# Substitutions in an antibody Fv against a DUF1659 domain-containing protein

The target, a DUF1659 domain-containing protein from Eubacteriales: MVLESREFPSALQLVYDMGTDGDGKKITRRRSYSNVKPDAVDQDLYDVAITLIGLQTNVANQILVNEKTELVNV

The starting Fv, with its heavy chain (HC) and light chain (LC) each numbered sequentially: VH: EVQLVESGGGLVQPGGSLRLSCAASGFTLSYYSSVWVRQAPGKGLEWVAFISYDGSSTYYADTMKGRFTISRDNSKNTLYLQMNSLRAEDTAVYYCTRTKGGRRWADVWGQGTLVTVSS VL: DIQMTQSPSSLSASVGDRVTITCSASSSIFNIYWYQQKPGKSPKPWIYRTSNLDSGVPSRFSGSGSGTDFTLTISSLQPEDFATYYCQHDYTKTSTFGQGTKVEIK

Backbone model:
């Protein structure tokens, strides 16, 4: 039994500040971009995120890269 | 155990060519990206080339551009570095490494193979 | 391309000393990585993503920093820590190493 981990496509997520609801709770909205190549580097991911944020009116709170690792028994 | 073993190093004349091989055992090479790193005798580490897990992306340090080609044969669990137009300054120990995609950090290193370029 | 400059290039220290090695990037990056290399051996992964110790690395090692300036610290130097340490970035498609810092016994 040999357990391995495997790189899997990532997702780039932008978390926007949408203000507050009627109870004063902060509202956020996530925009997710799937099938990001596992070899995408921080420079490219950040540049794309900044460009996308700049093309719309909401303020972004976070830029996230969700990396996936497949656990396999080989 | 997880292991990388380089081979194909040796003495070669300036202008010559060599192909280095790197055999992976104890893990599936096609799950990982890889980098070749070299170290001239008594000197520091120098990043050489990257190949993605499926071979779809390759990148080279400027000093190797046009002379070196990184490749992989996932069916043989093996990486290659084809080195052409070799120069004296290419003399180094060449390491193959296992990395993770967008991370250029090498978590597994081979023992290295010495390439000597001399007339 | 991003140049990584380590300081000092070498140092001599005694067992028990606190040792700090710096790594400066030519432009802002998110993280760096450290390797330990002993003479005649392959480099070993040591610290990843700036501050995370690789498996088996003693807790006397720590990493920190942000932007362009990063450090590796050994809180109490031990005989087995005499080695050369390299930093590396992962910000761009190609990568570079610092020139290395050799830690020697005094």
């Amino acid at each position: 039994m040999v357990l391995e981990s495997r790189e899997f496509p990532s997702a780039l997520q932008l978390v926007y500040d949408m203000g507050t609801d009627g109870d004063g709770k902060k509202i956020t909205r996530r925009r997710s971009y799937s099938n990001v190549k596992p070899d995408a580097v921080d420079q490219d991911l950040y540049d794309v995120a900044i460009t996308l944020i700049g093309l719309q009116t909401n303020v972004a709170n976070q830029i996230l890269v969700n990396e996936k690792t497949e656990l396999v028994n080989v | 155990e997880v292991q990388l073993v380089e081979s194909g190093g040796g003495l070669v004349q300036p202008g010559g060519s060599l192909r280095l091989s790197c055999a992976a055992s104890g893990f599936t090479l096609s799950y990982y990206s890889s980098v070749w790193v070299r170290q001239a005798p008594g000197k520091g580490l120098e990043w050489v080339a990257f190949i993605s897990y499926d071979g779809s992306s390759t990148y080279y340090a400027d000093t190797m551009k046009g002379r070196f080609t990184i490749s992989r044969d996932n069916s043989k669990n093996t990486l290659y570095l084809q080195m052409n137009s070799l120069r004296a300054e290419d003399t180094a120990v060449y390491y193959c490494t296992r990395t993770k995609g967008g991370r250029r950090w090498a978590d597994v290193w081979g023992q290295g193979t010495l390439v000597t370029v001399s007339s | 391309d991003i140049q990584m400059t380590q300081s000092p290039s070498s140092l001599s220290a005694s067992v028990g000393d606190r040792v700090t090695i710096t790594c400066s990037a030519s432009s802002s990056i998110f993280n760096i990585y450290w390797y330990q290399q002993k003479p005649g051996k392959s480099p070993k992964p040591w610290i990843y993503r700036t501050s995370n110790l690789d498996s088996g690395v003693p807790s006397r090692f720590s990493g920190s920093g942000s932007g362009t300036d990063f450090t590796l610290t050994i809180s109490s130097l031990q005989p087995e820590d005499f080695a050369t340490y390299y930093c590396q970035h992962d910000y761009t498609k190609t990568s570079t190493f610092g020139q290395g810092t050799k830690v020697e016994i005094k």

All structures and binding outcomes here are computed predictions, and none has been tested by experiment.

## HC Y31F + HC R103K

With HC Y31F + HC R103K, the Fv is likely a better binder than the starting design. HC Y31, in CDR-H1, lies against target E4, R6, V72 and V74, and phenylalanine covers the same patch without the hydroxyl. In CDR-H3, lysine takes over the salt bridge that HC R103 makes with target E67.

Elsewhere, HC S52 and HC S57 lose touch with target D39, and HC G102 gives up a backbone hydrogen bond with target P38, so the contacts do not explain the gain. A less polar ring may suit the two valines, but neither substitution can be credited alone. Both are carried forward as the baseline.

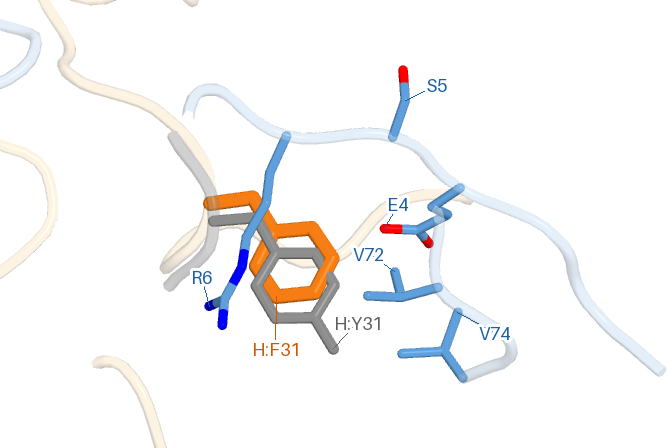
HC Y31F beside target E4, S5, R6, V72 and V74, with the old side chain in gray, the new one in orange and target residues in blue. Only one of the repeated predictions is pictured each time, with dashes for its possible hydrogen bonds; the description keeps to bonds found in a majority of the models.

## HC F27R + HC S33R

The predicted verdict on HC F27R + HC S33R is a loss. In the baseline, these CDR-H1 residues only graze the target, HC F27 at E4 and HC S33 at D39. HC R27 rests against target E4 and hydrogen-bonds to the backbone of target L3. HC R33 forms a salt bridge with target E7, bonds to the backbone of target P38 and leans on target D39.

These added contacts do not account for a loss. Position 27 often helps support the fold of CDR-H1, and removing its ring or crowding position 33 may cost more than the new bonds return. The baseline stands.

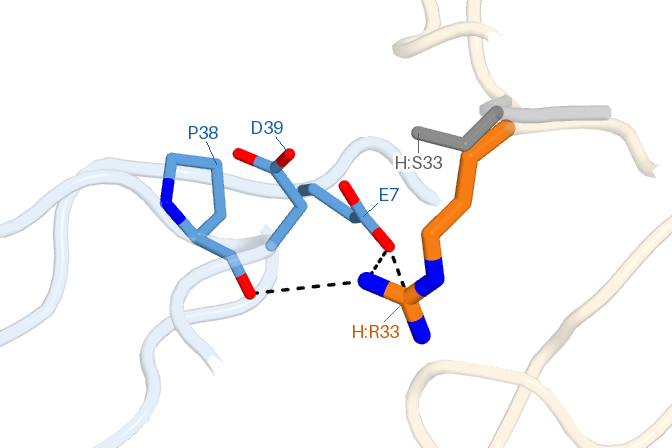
HC S33R with target E7, P38 and D39.

## LC F30L

For engagement of the target, the computed outcome of LC F30L is a step down. LC F30, in CDR-L1, spans D42 and Y46 on a target helix. Leucine keeps the contact with D42 but no longer reaches Y46. Since both side chains are hydrophobic, the difference probably lies in the reach and flat face of the ring, which suit a neighboring tyrosine. Phenylalanine stays.

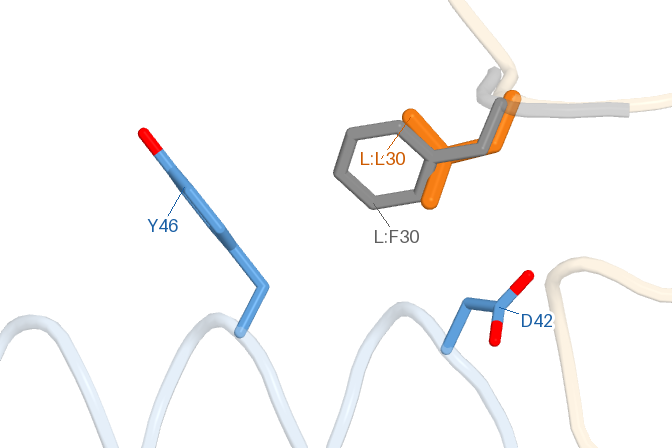
LC F30L with target D42 and Y46.

## LC N31K

In the LC N31K variant, the binder's modelled hold on the target is stronger. The asparagine, also in CDR-L1, has no lasting contact with the target, whereas lysine forms a salt bridge with target D42. Its length and positive charge plausibly put an idle position to use without sacrificing an existing interaction. LC K31 joins the baseline.

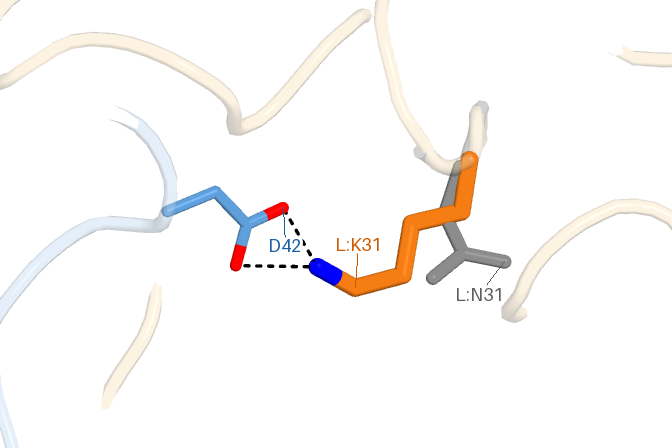
LC N31K with target D42.

## HC F50N

The model suggests that HC F50N weakens the interface. HC F50, in CDR-H2, sits against D39 in a target loop, and the smaller asparagine fails to keep that contact. A new backbone hydrogen bond between LC Y91 and target D42 evidently does not compensate. Even an acidic residue offers surface for a ring to cover, and a polar replacement is of little use if it falls short. The substitution is dropped.

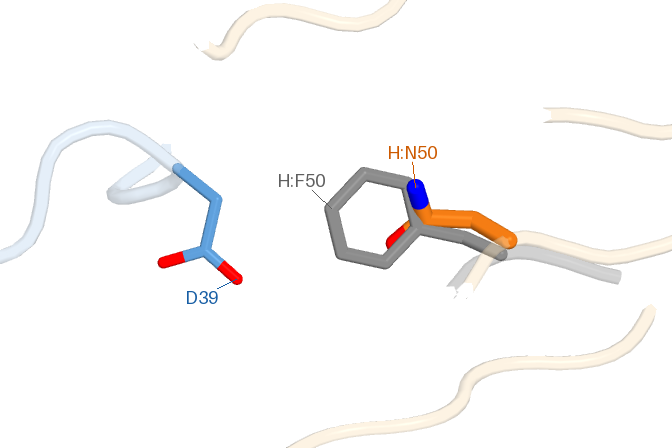
HC F50N with target D39.

## LC Y91N

The predicted affinity of the LC Y91N variant comes out behind the baseline. LC Y91, in CDR-L3, lays its side chain against target D42 and Q43, while its backbone hydrogen-bonds to that of Q43. Asparagine preserves the backbone bond and adds a hydrogen bond to Q43, but gives up the packing. The tyrosine's broad ring seems to be worth more than an extra polar link, and it is retained.

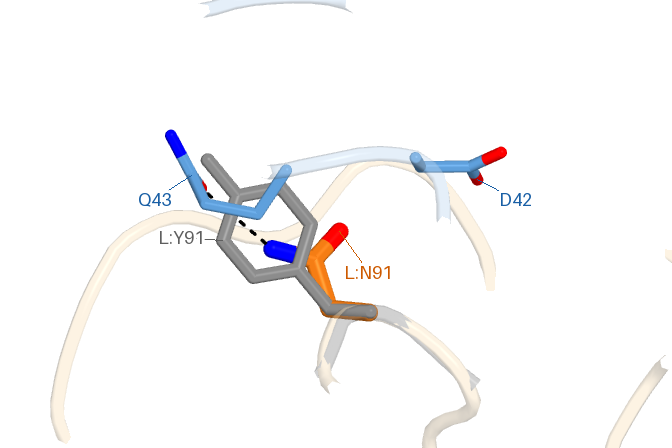
LC Y91N with target D42 and Q43.

## LC D90K

LC D90K likely makes a far poorer binder than the baseline. LC D90, in CDR-L3, lies close to target D42, an apparent repulsion that a positive charge might be expected to relieve. With lysine, however, the complex cannot be modelled with confidence, so no new contacts can be described. The aspartate may help shape its loop, or the longer side chain may not fit beside LC K31 and its partner, target D42. LC D90 remains.

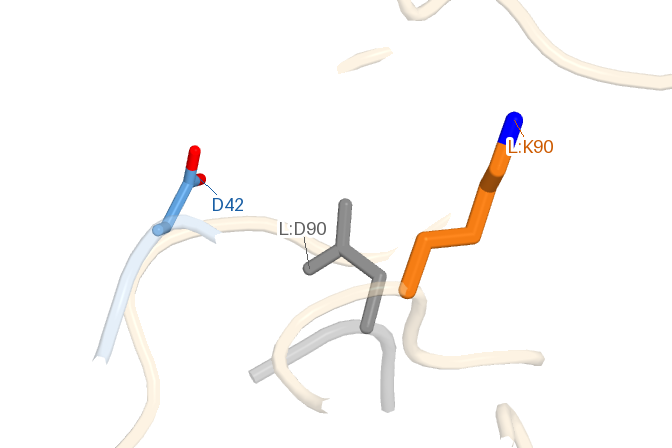
LC D90K with target D42.

## HC T28N + HC S33I

For HC T28N + HC S33I, the computed verdict is a large loss. HC T28, in CDR-H1, hydrogen-bonds to target E4 through both backbone and side chain, and asparagine holds no such contact. At HC position 33, isoleucine trades a faint contact with target E7 for packing against target D39. HC Y32 also loses its bond to the backbone of target S5, while LC Y91 gains a backbone bond with target D42.

Release of target E4 is a plausible cause, but a bulky nonpolar group among acidic residues could contribute too. Neither substitution is kept.

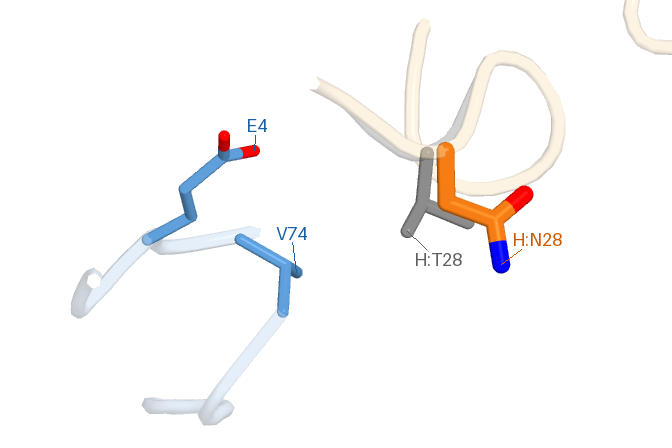
HC T28N with target E4 and V74.

## HC G102A + LC F30R

The predicted effect of HC G102A + LC F30R on target engagement is a steep decline. In the baseline, HC G102 in CDR-H3 has no persistent target contact, and LC F30 lies against target D42 and Y46. The variant yields no reliable model of the complex.

Alanine may restrict a backbone shape that glycine allows, and arginine removes the ring whose replacement by leucine is also unfavorable. The two effects cannot be separated, and the baseline is unchanged.

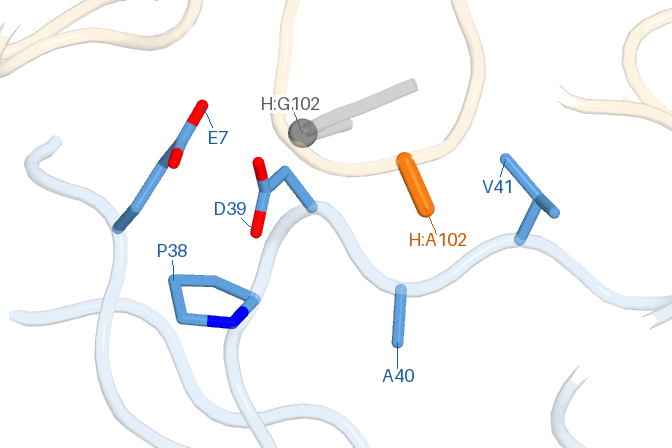
HC G102A with target E7, P38, D39, A40 and V41.

## HC F31Y + LC K31R

In the HC F31Y + LC K31R variant, the binder's grip is predicted to be weaker. The restored HC tyrosine meets target E4, R6, V72 and V74 just as phenylalanine does, and the LC arginine retains the salt bridge with target D42. LC Y91 even gains a backbone bond with D42.

The contacts thus leave the loss unexplained. The hydroxyl or the bulkier charged group may fit less well, and both substitutions are set aside.

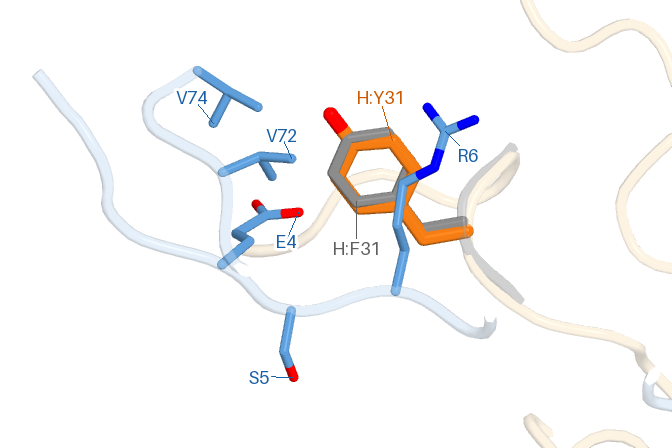
HC F31Y with target E4, S5, R6, V72 and V74.

## HC F31Y + HC K103R

According to the model, HC F31Y + HC K103R weakens the interface. Tyrosine again covers the same target patch. HC K103 only brushes target P38, A40 and E67 in the current baseline, while arginine makes a salt bridge with E67.

This variant undoes the first pair of substitutions, and its loss supports that pair with LC K31 present. Tyrosine at HC position 31 is common to this variant and the preceding one, which hints at a preference for phenylalanine without isolating it. HC F31 and HC K103 stay.

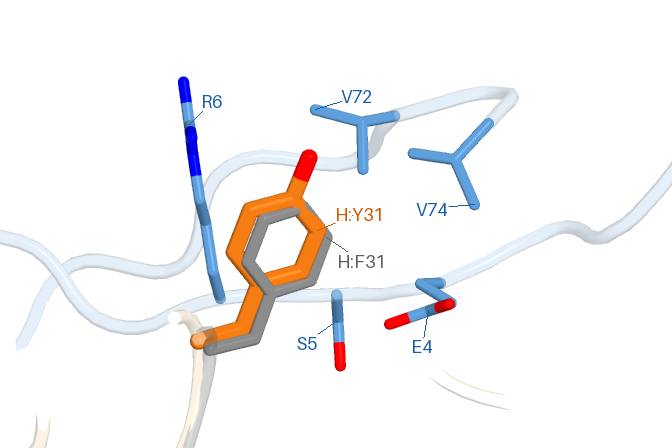
HC F31Y with target E4, S5, R6, V72 and V74.

## HC T28Y + HC F31W

Set against the baseline, HC T28Y + HC F31W falls behind in computed affinity. Tyrosine at HC position 28 forfeits the threonine's hydrogen bonds to target E4. Tryptophan at HC position 31 still meets target R6, V72 and V74, but no longer E4. HC Y32 picks up a hydrogen bond to E4, apparently an inadequate replacement.

Both tested substitutions for HC T28 lose its hold on target E4, which suggests that the small hydroxyl side chain fits well, although neither is tested alone. The pair is not adopted.

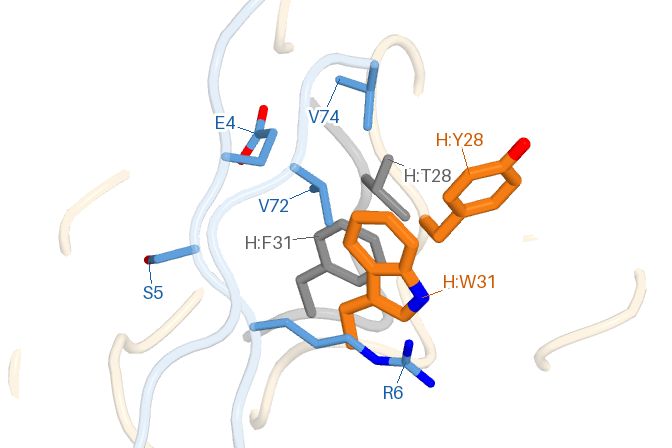
HC F31W + HC T28Y with target E4, S5, R6, V72 and V74.

## LC K93P

With LC K93P, the Fv is likely a poorer binder than the baseline. LC K93, in CDR-L3, forms a salt bridge with D44 on the target helix. Proline replaces this with a nonpolar contact to target V41, and HC K103 gains a salt bridge with target E7. The loss probably reflects the missing charge pair at D44, although proline may also constrain the loop. Lysine is kept.

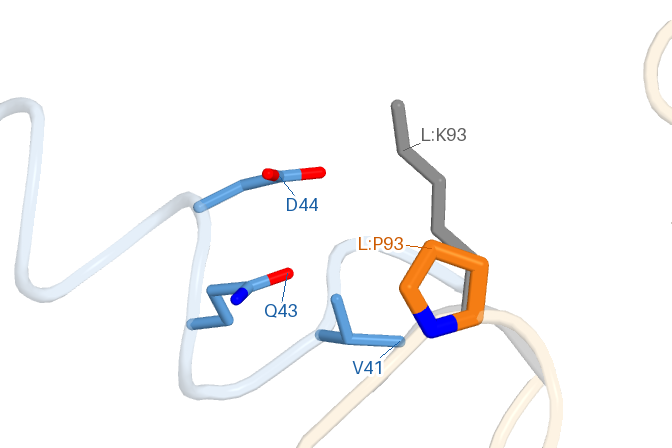
LC K93P with target V41, Q43 and D44.

## HC Y32K

The modelled verdict on HC Y32K is a gain. HC Y32, in CDR-H1, hydrogen-bonds to the backbone of target S5, whereas lysine only skims target S5 and E7. The new interactions belong to its neighbors: HC F31 forms a hydrogen bond between its backbone and that of target E7, and HC S33 bonds to E7 through both backbone and side chain.

Removing the ring may let the loop settle closer to the target strand, and a positive charge may suit the acidic surroundings even without a salt bridge. HC K32 enters the baseline.

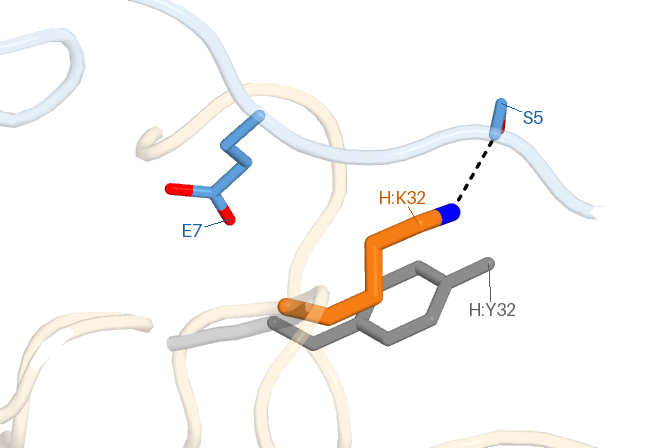
HC Y32K with target S5 and E7.

## LC Y91R

For engagement of the target, LC Y91R is predicted to be a setback. Arginine keeps the tyrosine's packing against target D42 and Q43 and the backbone bond with Q43, and it adds a hydrogen bond to Q43. HC K103 gains a bond to the backbone of target P38, but LC T92 loses contact with target Q43.

Asparagine and arginine therefore both bond to Q43 and both fare worse. A rigid ring may fit this surface better than either polar side chain, and LC Y91 stays.

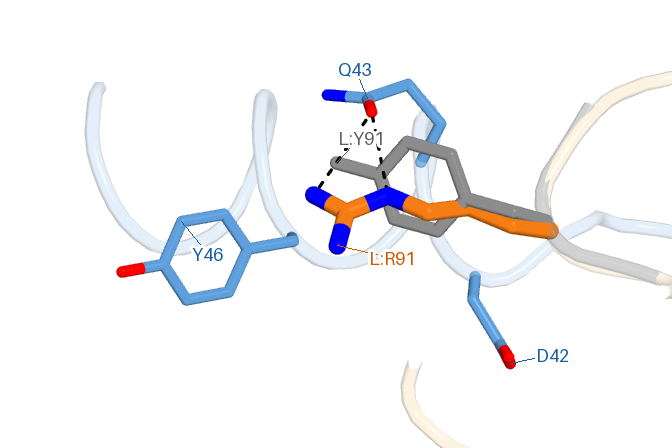
LC Y91R with target D42, Q43 and Y46.

## The resulting design

The best design carries HC Y31F + HC Y32K + HC R103K + LC N31K. It is predicted to bind far better than the starting Fv, and its interface is modelled with confidence.

Its sequence: VH: EVQLVESGGGLVQPGGSLRLSCAASGFTLSFKSSVWVRQAPGKGLEWVAFISYDGSSTYYADTMKGRFTISRDNSKNTLYLQMNSLRAEDTAVYYCTRTKGGKRWADVWGQGTLVTVSS VL: DIQMTQSPSSLSASVGDRVTITCSASSSIFKIYWYQQKPGKSPKPWIYRTSNLDSGVPSRFSGSGSGTDFTLTISSLQPEDFATYYCQHDYTKTSTFGQGTKVEIK

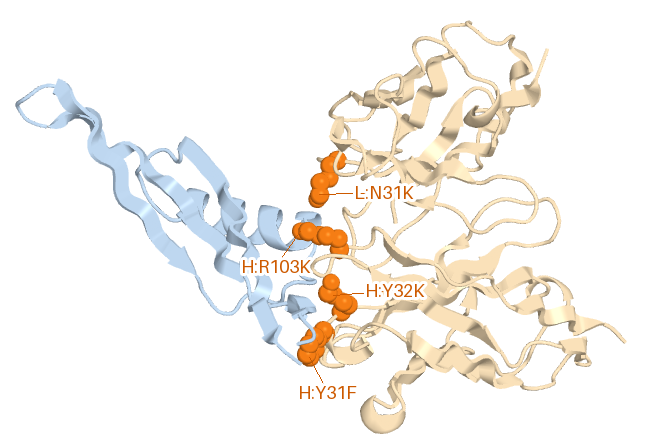
The whole final complex, with the target in pale blue, the binder in pale orange and the side chains that differ from the start as orange spheres.

## What the target wants from a binder

Along the target's strands, the predictions favor a small hydrogen-bonding residue, HC T28, at target E4 and a plain aromatic ring, HC F31, over target E4, R6, V72 and V74. Lysine at HC position 32 appears to help HC F31 and HC S33 bond to target E7. In the final model, HC G102 also bonds to E7, and HC K103 pairs with target E67. At the adjoining target loop, HC F50 and HC Y53 cover D39 and P38, while HC S57 bonds to K37 and D39.

On the target helix, the predictions favor aromatic rings, LC F30 and LC Y91, against D42, Q43 and Y46. Lysines at LC positions 31 and 93 complement target D42 and D44.

They disfavor replacing the rings at HC position 50 and LC positions 30 and 91, and reversing the charge of LC D90. With less certainty, because the substitutions come in pairs, they argue against disturbing HC F27, HC T28 or HC G102, or enlarging HC F31 or HC S33. Although this face of the target is acidic, positive charge is favored only at particular positions, and additional bonds alone do not ensure better predicted binding.